The target is an acyl carrier protein from *Amycolatopsis*, and the binder is a small designed protein.

Target sequence: MPSSHPAPAAEEIFDLLTEIGLDAETLAEADSSTRLRADLALSSVETTDLQLELTARFGLAVNLWDTEDYTLGQLAELAGAAVSR

Starting binder sequence: MDRLFRKLMRILDENGVSNSVREDIEAFYNYVIRRAERRGIRSEDYMEQLFILFVQAFIDRISQHDGENRDAYRLIREALEEYEREIERRRHQ

Structure prediction before any mutation:
């Protein structure tokens, strides 16, 4: 069930990445399949910041230090589901 | 915030904790300053609270896999909690 509905959560995640410090060129090339570690190469500090913000804004309890390398689309879906609950 | 940072560094040094932990906490300190600057926020309370939050999350994560430095991590948690109470007292004067 792909959806154009996740735009608000996805936009907010892109805003978070900007606040964290990722440059505009990197973000302009990112899409829902972009991976946090393999594609964005987030540092330990950036990953911590992102995890704390996902919890604060969406109530999302995801472990970004897990073996799974999450995509931005996965985070947007998880964030949308968490808020809807 | 500089006083808390120096206390954390002293705890790490006195307990022989690896240099990588020191470097990570140092990175959090610098990152908080840069993030506040990017957002145009000048509040020292904001920076102090964010730094405490980052170090708490970091220590909680690494302590799960490093029992050898358990005493150092406990001292760090206590220092963070004490500093939070100090901030609250200053705001309440």
């Amino acid at each position: 069930m792909p959806s154009s509905h996740p735009a608000p959560a996805a936009e907010e995640i892109f805003d978070l990445l900007t606040e964290i410090g990722l440059d505009a060129e990197t973000l302009a090339e990112a899409d829902s399949s972009t991976r946090l570690r393999a594609d964005l190469a987030l540092s330990s500090v950036e990953t911590t910041d992102l995890q704390l913000e996902l919890t604060a804004r969406f109530g999302l309890a995801v472990n970004l230090w897990d073996t799974e390398d999450y995509t931005l689309g996965q985070l947007a879906e998880l964030a949308g589901a968490a808020v809807s609950r | 915030m500089d006083r808390l940072f120096r206390k954390l560094m002293r705890i790490l040094d006195e307990n022989g904790v690896s240099n990588s932990v020191r470097e990570d906490i140092e990175a959090f300190y610098n990152y908080v300053i840069r993030r506040a600057e990017r957002r145009g926020i000048r509040s020292e309370d904001y920076m102090e609270q964010l730094f405490i939050l980052f170090v708490q999350a970091f220590i909680d994560r690494i302590s799960q896999h490093d029992g050898e430095n358990r005493d150092a991590y406990r001292l760090i948690r206590e220092a963070l909690e004490e500093y939070e109470r100090e901030i609250e007292r200053r705001r309440h004067q």

Every structure and every change in binding described here was computed, not measured in a lab.

## Step 1: L50R

If we make L50R, do we lose affinity? No, the prediction is that we gain it, and the swap is carried forward. Position 50 is in the binder's third helix. The model gives no trustworthy placement for the starting design, so we can't say what Leu50 was doing before. In the new model, Arg50 forms salt bridges with the target's Asp49 and Glu53. A plausible reason for the gain is charge: a positive side chain now faces two negative ones, where leucine had no charge to offer.

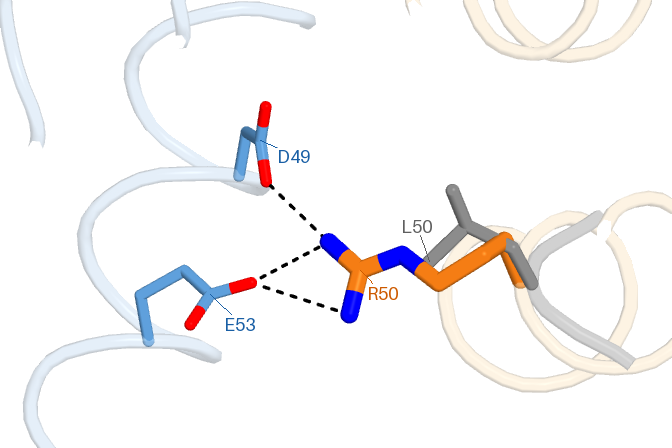
Close-up of L50R, with the old side chain in gray, the new one in orange, and the target's Asp49 and Glu53 in blue. These views use one predicted model apiece and draw its polar contacts as dashes; the text goes by what most predictions agree on, which may be fewer bonds.

## Step 2: D24E

Would D24E be a step backward for this binder? No, a step forward, according to the prediction, and Glu24 stays in the best design so far. Asp24, in the binder's second helix, has no lasting contact with the target. Glu24 carries the same charge on a longer side chain, and it hydrogen-bonds to the target's Ser44. The extra length probably helps it get there. Nearby, the binder's Phe28 starts packing against the target's Thr48, while the binder's Phe54 stops doing so.

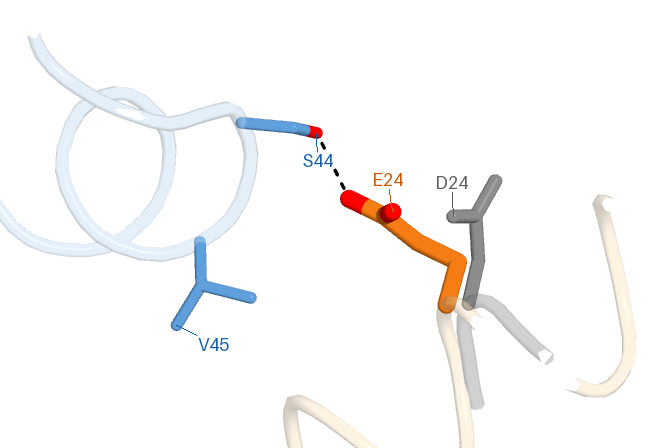
Close-up of D24E, showing the old and new binder side chains beside the target's Ser44 and Val45.

## Step 3: Y31H and A79V

How would Y31H and A79V, made together, change the interaction with the target? They would strengthen it, the model predicts, and both are kept. Tyr31, in the binder's second helix, packs against the target's Val45 and Asp49 and hydrogen-bonds to Asp49. His31 keeps that hydrogen bond and the packing on Val45, and now also rests against the target's Ile20. Histidine may suit this spot because it is smaller than tyrosine but still both aromatic and polar.

Position 79, in the fourth helix, doesn't touch the target with either residue. Because the swaps came together, the gain can't be assigned to one of them. The binder's Phe54 packs on Thr48 again, but Arg39 loses a salt bridge with the target's Glu19.

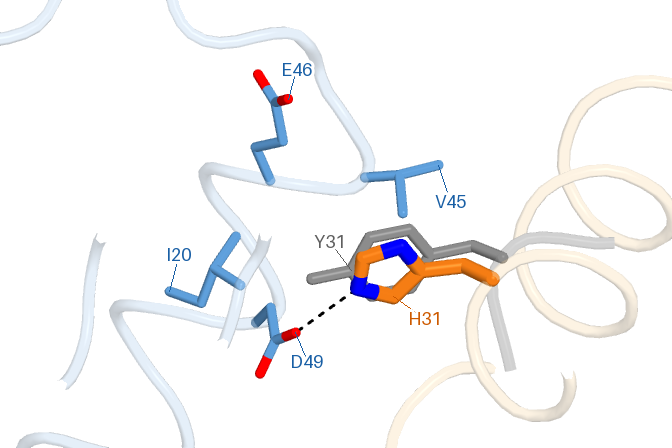
Close-up of Y31H, with the target's Ile20, Val45, Glu46 and Asp49 drawn around the old and new side chains.

## Step 4: R35E

Tell me what R35E does to affinity for the target. It lowers it by a large margin, the prediction says, so Arg35 stays. This second-helix arginine is very busy: it forms salt bridges with the target's Glu19, Asp49 and Glu53, and packs against Glu19 and Glu53 as well. Its one awkward neighbor is the target's Arg57, which has the same charge.

Glu35 has none of those salt bridges and sits close to Asp49, negative beside negative. That reversal of charge is the likely cause of the drop. Two neighbors suffer too: the binder's His31 no longer packs on Ile20, and its Arg38 loses a hydrogen bond to Ile20's backbone.

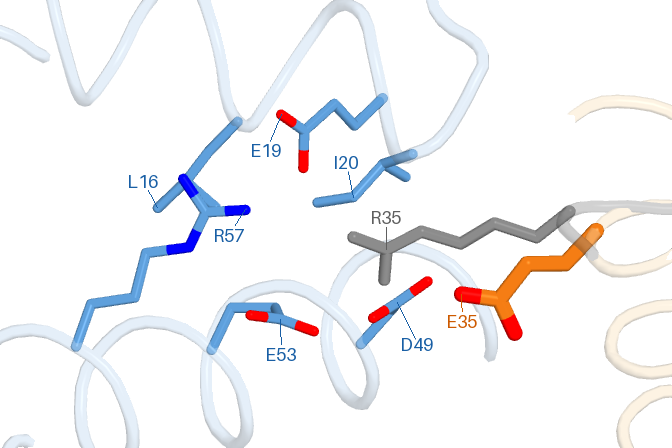
Close-up of R35E, with the target's Leu16, Glu19, Ile20, Asp49, Glu53 and Arg57 in blue.

## Step 5: A27R

Does A27R strengthen or weaken the complex with the target? It does neither, as far as the prediction can tell, and Ala27 is retained. In the binder's second helix, Ala27 makes only slight contact with the target's Val45. Arg27 is much larger and packs against Val45 properly, and the binder's Leu53 also gains packing on the target's Leu52. On paper that is more contact, yet predicted affinity hardly moves. The contacts don't explain why the additions count for so little.

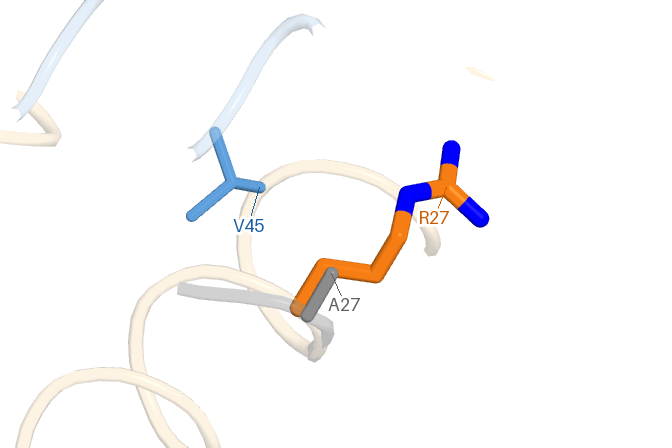
Close-up of A27R, showing the old and new side chains next to the target's Val45.

## Step 6: A27E

Can you tell me whether A27E improves or worsens binding to the target? Neither; it looks neutral in the prediction, and alanine again remains in the best design so far. Glu27 grazes the target's Val45 about as lightly as Ala27 does. Together with the previous step, this suggests that position 27 lies at the edge of the interface, where neither a positive nor a negative side chain matters much.

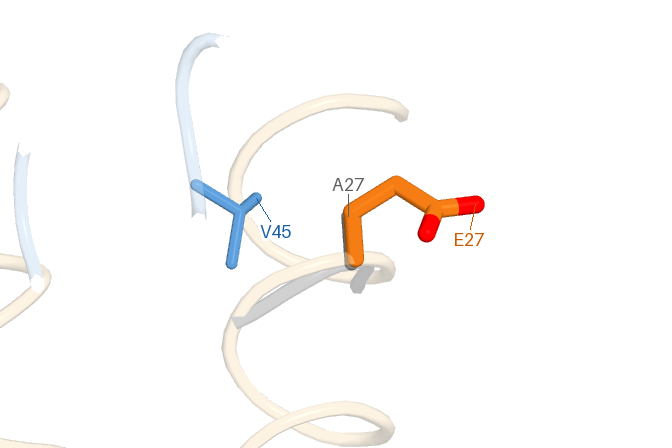
Close-up of A27E, with the target's Val45 drawn beside the old and new side chains.

## Step 7: R35Y

If we make R35Y, do we lose affinity? Yes, predicted affinity falls a long way, and the swap is dropped. Arg35 brings its salt bridges to the target's Glu19, Asp49 and Glu53. With Tyr35, the model can no longer place the binder on the target with any confidence, so there are no new contacts to read. Tyrosine is large and can form hydrogen bonds, but it has no positive charge to answer three acidic residues. That missing charge is a reasonable suspect.

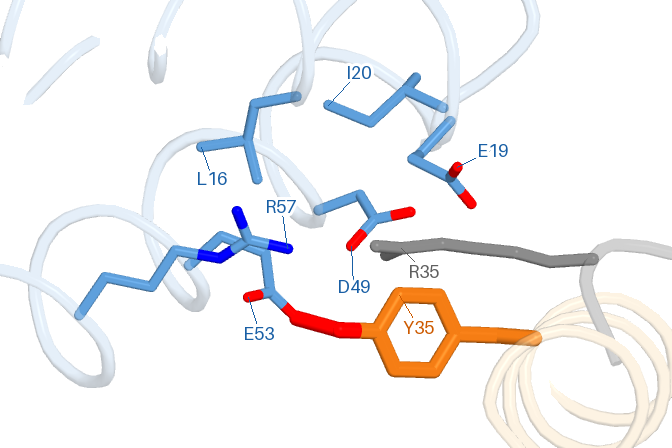
Close-up of R35Y, with the target's Leu16, Glu19, Ile20, Asp49, Glu53 and Arg57 in blue.

## Step 8: F28M and R35L

Would F28M and R35L together be a step backward for this binder? Yes, binding is predicted to worsen, and neither swap is kept. Both positions are in the second helix. Phe28 packs against the target's Val45 and Thr48, whereas Met28 only brushes Val45. Arg35 loses its salt bridges, and Leu35 has just faint contact with the target's Glu19 and Asp49.

An uncharged, greasy side chain is a poor match for acidic neighbors, which fits the other failures at position 35. Still, the pair was tried as a unit, so the share due to F28M is unknown.

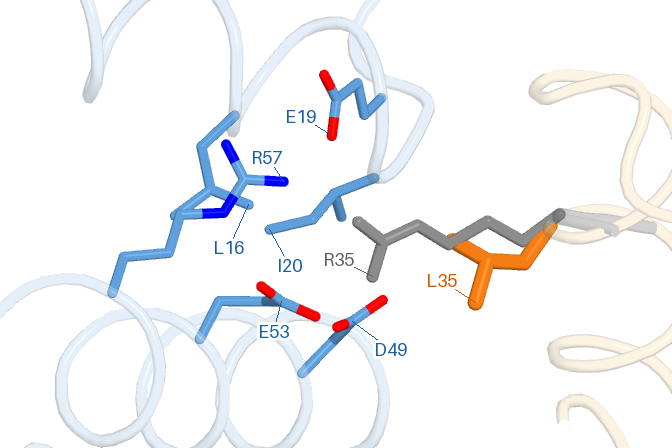
Close-up of R35L, with the target's Leu16, Glu19, Ile20, Asp49, Glu53 and Arg57 drawn.

## Step 9: F54L

How would F54L change the interaction with the target? It would strengthen it, by the model's estimate, and Leu54 joins the best design so far. Position 54 is in the binder's third helix. Phe54 packs against the target's Thr48, Asp49 and Leu52, and Leu54 packs against the same three. The direct contacts are therefore no guide to the gain.

The surroundings do shift. The binder's Arg39 packs on the target's Glu19 and regains its salt bridge there, and Arg50 packs on Glu53, while Glu24 gives up its hydrogen bond to Ser44. Perhaps the smaller leucine lets the neighboring side chains settle better.

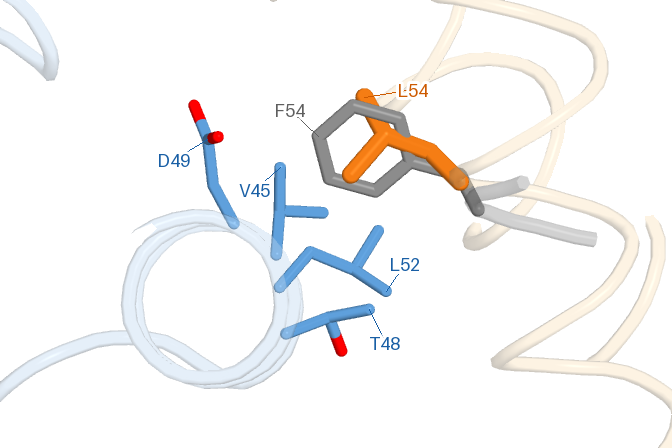
Close-up of F54L, showing the old and new side chains with the target's Val45, Thr48, Asp49 and Leu52.

## Step 10: R61Q

Tell me what R61Q does to affinity for the target. It lowers it, according to the prediction, so Arg61 stays. This third-helix residue hydrogen-bonds to the target's Ser44 and packs against the target's Trp65. Gln61 still packs on Trp65 but loses the bond to Ser44. Glutamine is polar too, but it is shorter and uncharged, which may be why it can't fully stand in for arginine.

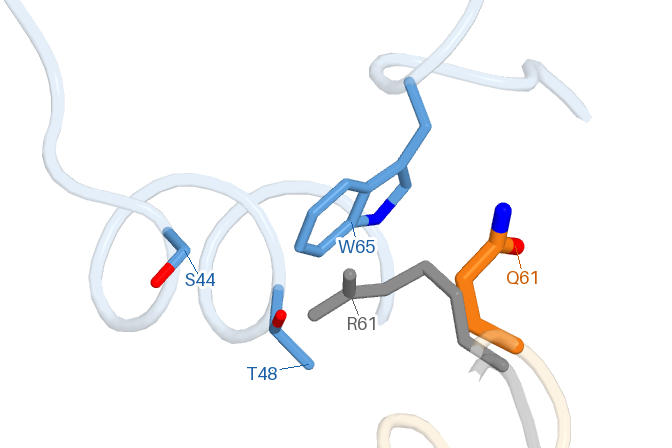
Close-up of R61Q, with the target's Ser44, Thr48 and Trp65 in blue.

## Step 11: Y29R and R50M

Does the pair Y29R and R50M strengthen or weaken the complex with the target? It strengthens it, the model predicts, and both swaps are carried forward. This is a surprise if we go by contacts. Arg50, in the third helix, has salt bridges with the target's Asp49 and Glu53 and packs on Glu53; Met50 has no lasting contact at all. Position 29, in the second helix, doesn't touch the target before or after.

So the contacts don't account for the gain, and we can't tell which swap brings it. What the step does suggest is that the salt bridges from position 50 can be given up, at least alongside Y29R.

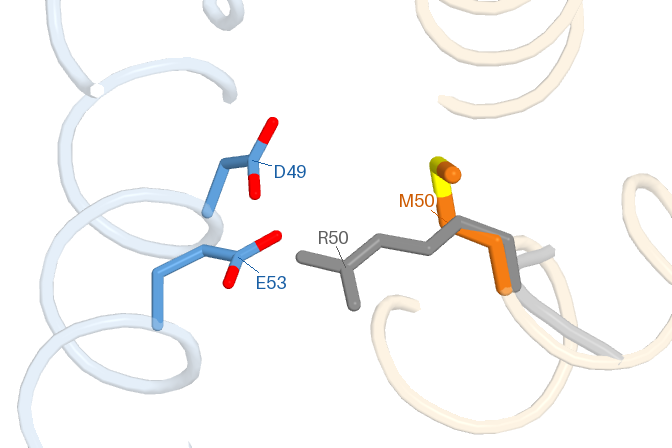
Close-up of R50M, with the target's Asp49 and Glu53 drawn beside the old and new side chains.

## Step 12: A57S

Can you tell me whether A57S improves or worsens binding to the target? Neither; the predicted change is negligible, and Ala57 is kept. In the binder's third helix, Ala57 packs against the target's Leu52, and Ser57 does the same. Serine is only slightly larger than alanine, so it probably fits the same space, and its added polarity finds no new partner on the target.

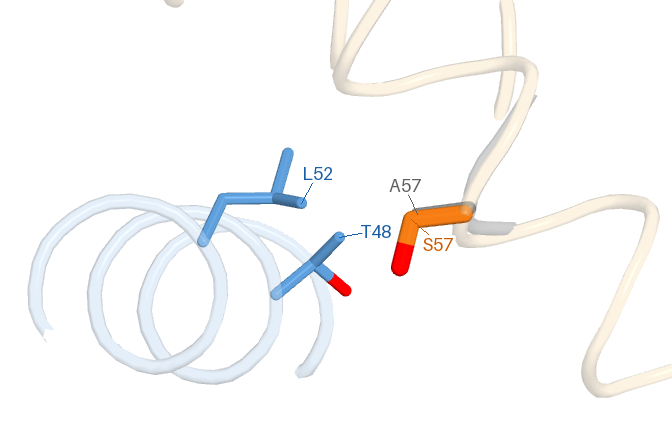
Close-up of A57S, showing the old and new side chains with the target's Thr48 and Leu52.

## Step 13: L54F and R61Q

If we make L54F and R61Q together, do we lose affinity? Yes, predicted affinity drops sharply, and both are rejected. Phe54 still packs on the target's Asp49 and Leu52 but not on Thr48. Gln61 keeps its packing on Trp65 and loses the hydrogen bond to Ser44.

The damage spreads: the binder's Arg35 stops packing on Glu19, Arg39 loses its salt bridge with Glu19, and Ala57 comes away from Leu52. Each swap undoes a feature that earlier steps favored, but this step alone can't divide the blame.

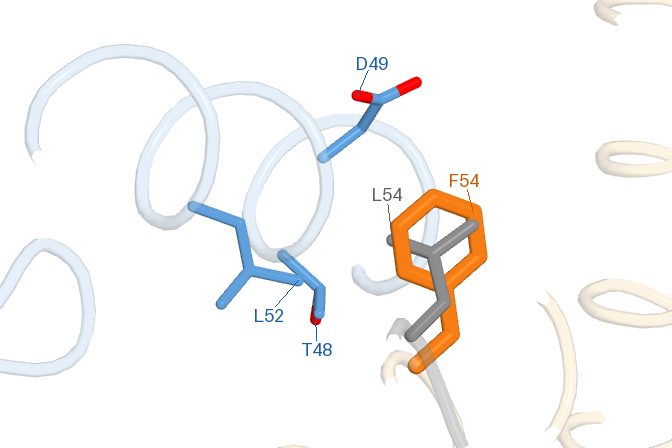
Close-up of L54F, with the target's Thr48, Asp49 and Leu52 in blue.

## Step 14: R61Q

Would R61Q on its own be a step backward for this binder? Yes, binding is predicted to worsen greatly, and Arg61 remains. The contacts tell the same story as when this swap was tried on an earlier background: Gln61 packs on the target's Trp65, but the hydrogen bond to Ser44 is gone. Losing arginine's reach and charge is again the likeliest reason. The predicted penalty is larger this time, and the contacts don't show why.

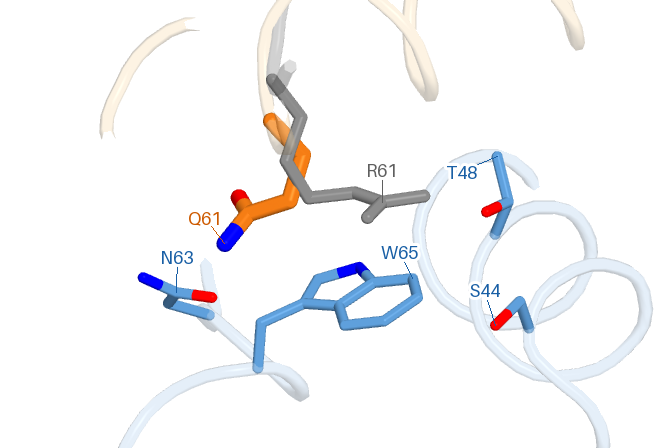
Close-up of R61Q, with the target's Ser44, Thr48, Asn63 and Trp65 drawn around the old and new side chains.

## Step 15: E82A and R85P

How would E82A and R85P, made together, change the interaction with the target? They would weaken it severely, the model predicts, and neither is kept. Both positions are in the fourth helix, and neither touches the target with the old or the new residue. The harm shows up elsewhere: the binder's Arg35 loses its packing on Glu19, Arg39 its salt bridge with Glu19, and Arg61 its hydrogen bond to Ser44. The binder's Phe58 gains packing on Ser44, which doesn't make up for it.

Proline tends to break helices, so R85P may disturb the binder's own fold, though E82A can't be cleared.

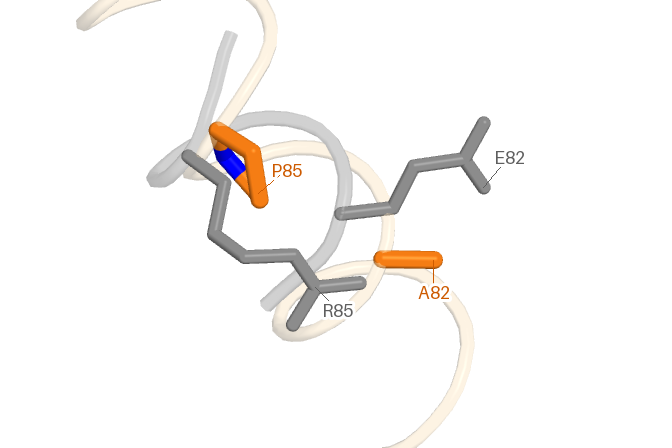
Close-up of E82A and R85P, with the old binder laid onto the new pose and no target residue close enough to be drawn.

## Step 16: A57S and R61Q

Tell me what A57S and R61Q, as a pair, do to affinity for the target. They lower it, by the model's estimate, so both are left out. Ser57 packs on the target's Leu52 just as Ala57 does. Gln61 keeps Trp65 and loses Ser44. Since A57S alone looks neutral and R61Q alone looks harmful, the missing arginine is the probable cause here too.

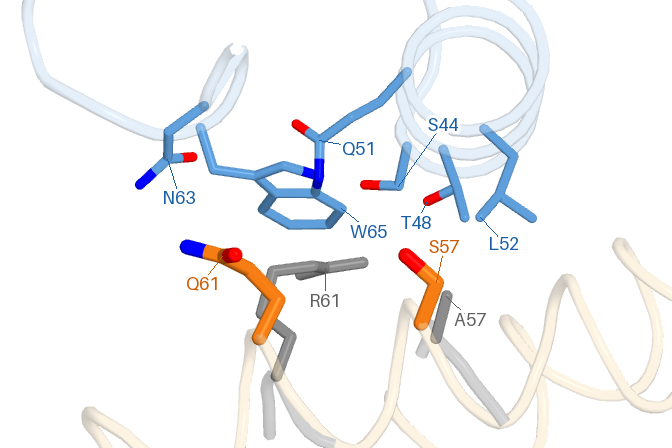
Close-up of R61Q and A57S, with the target's Ser44, Thr48, Gln51, Leu52, Asn63 and Trp65 in blue.

## Step 17: E37A

Does E37A strengthen or weaken the complex with the target? It does neither, the prediction suggests, and Glu37 is left in place. Although it belongs to the busy second helix, Glu37 makes no lasting contact with the target, and Ala37 makes none either. Removing a charge that has no partner across the interface would be expected to cost little.

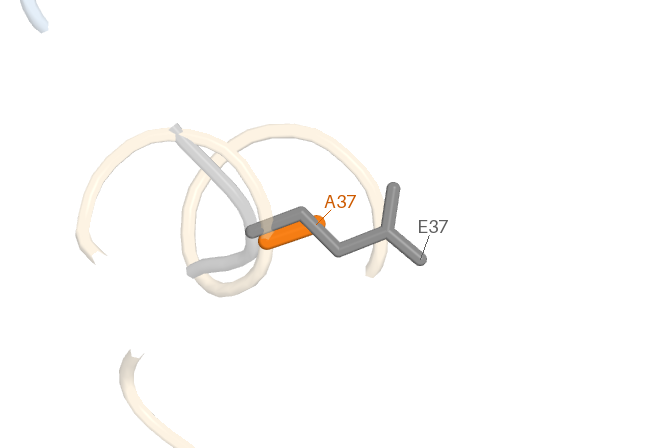
Close-up of E37A, showing the old and new side chains, with no target residue close enough to be drawn.

## Step 18: A57S and Y83Q

Can you tell me whether A57S and Y83Q together improve or worsen binding to the target? Neither; the pair looks neutral in the prediction, and the best design so far stands. Ser57 again packs on the target's Leu52 as alanine does. Position 83, in the fourth helix, is out of contact with the target as either tyrosine or glutamine, which fits the lack of any clear effect.

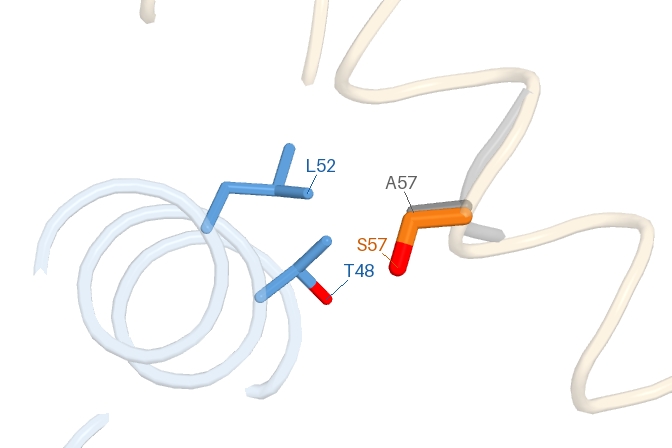
Close-up of A57S, with the target's Thr48 and Leu52 drawn beside the old and new side chains.

## What this target wants from a binder

The best design overall is the one reached with Y29R and R50M. It also carries D24E, Y31H, F54L and A79V, and it is predicted to bind far better than the starting design.

Final binder sequence: MDRLFRKLMRILDENGVSNSVREEIEAFRNHVIRRAERRGIRSEDYMEQMFILLVQAFIDRISQHDGENRDAYRLIREVLEEYEREIERRRHQ

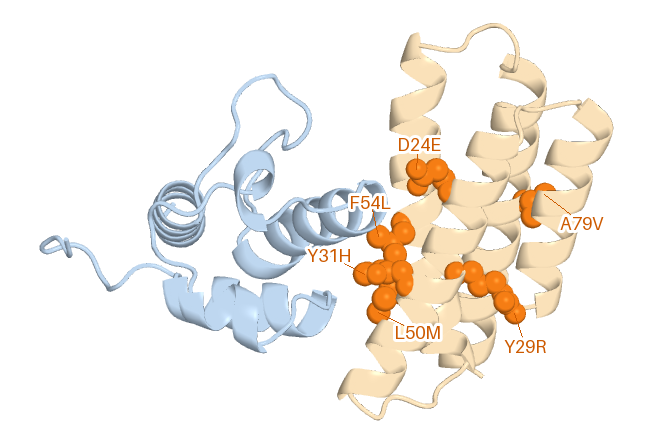
The whole final complex, with the target in pale blue, the binder in pale orange, and the side chains that differ from the start as orange spheres.

The predictions favor a binder that brings positive charge to the target's acidic patch of Glu19, Asp49 and Glu53. Position 35 is the clearest case. Arginine there reaches all three, and glutamate and tyrosine each look far worse. Leucine also looks worse, though it was only tried alongside F28M. Arg39 adds a salt bridge to Glu19, and Arg38 hydrogen-bonds to the backbone of Glu19 and Ile20, but neither was ever swapped. More positive charge isn't automatically better: the target's own Arg57 sits close to Arg35 and Arg39, and Arg50 gave way to methionine in a step that improved the prediction.

Position 61 also calls for arginine, which combines a hydrogen bond to Ser44 with packing on Trp65. Glutamine keeps only the packing and looks worse every time, alone or in company.

Between these polar anchors, the target offers surfaces to pack against. Leu54 covers Thr48, Asp49 and Leu52, and is favored over phenylalanine, most clearly where that swap was made alone. Phe28 packs on Val45 and Thr48, but its value was never tested separately. His31 meets Ile20 and Val45 and hydrogen-bonds to Asp49; it looks like a good choice, with the caution that it arrived together with A79V. Position 57 needs something small, and alanine and serine serve equally well against Leu52.

Position 24 favors glutamate over aspartate, although its hydrogen bond to Ser44 is absent from the final model. Position 27 tolerates alanine, arginine or glutamate, so it offers little to gain.

The main things to avoid are losing the arginine at 35 or 61, and above all putting a negative charge at 35. It also seems wise to leave the fourth helix intact: it makes no direct contact at the positions tried, yet E82A with R85P is predicted to be very costly, and a proline there is a risk not worth taking.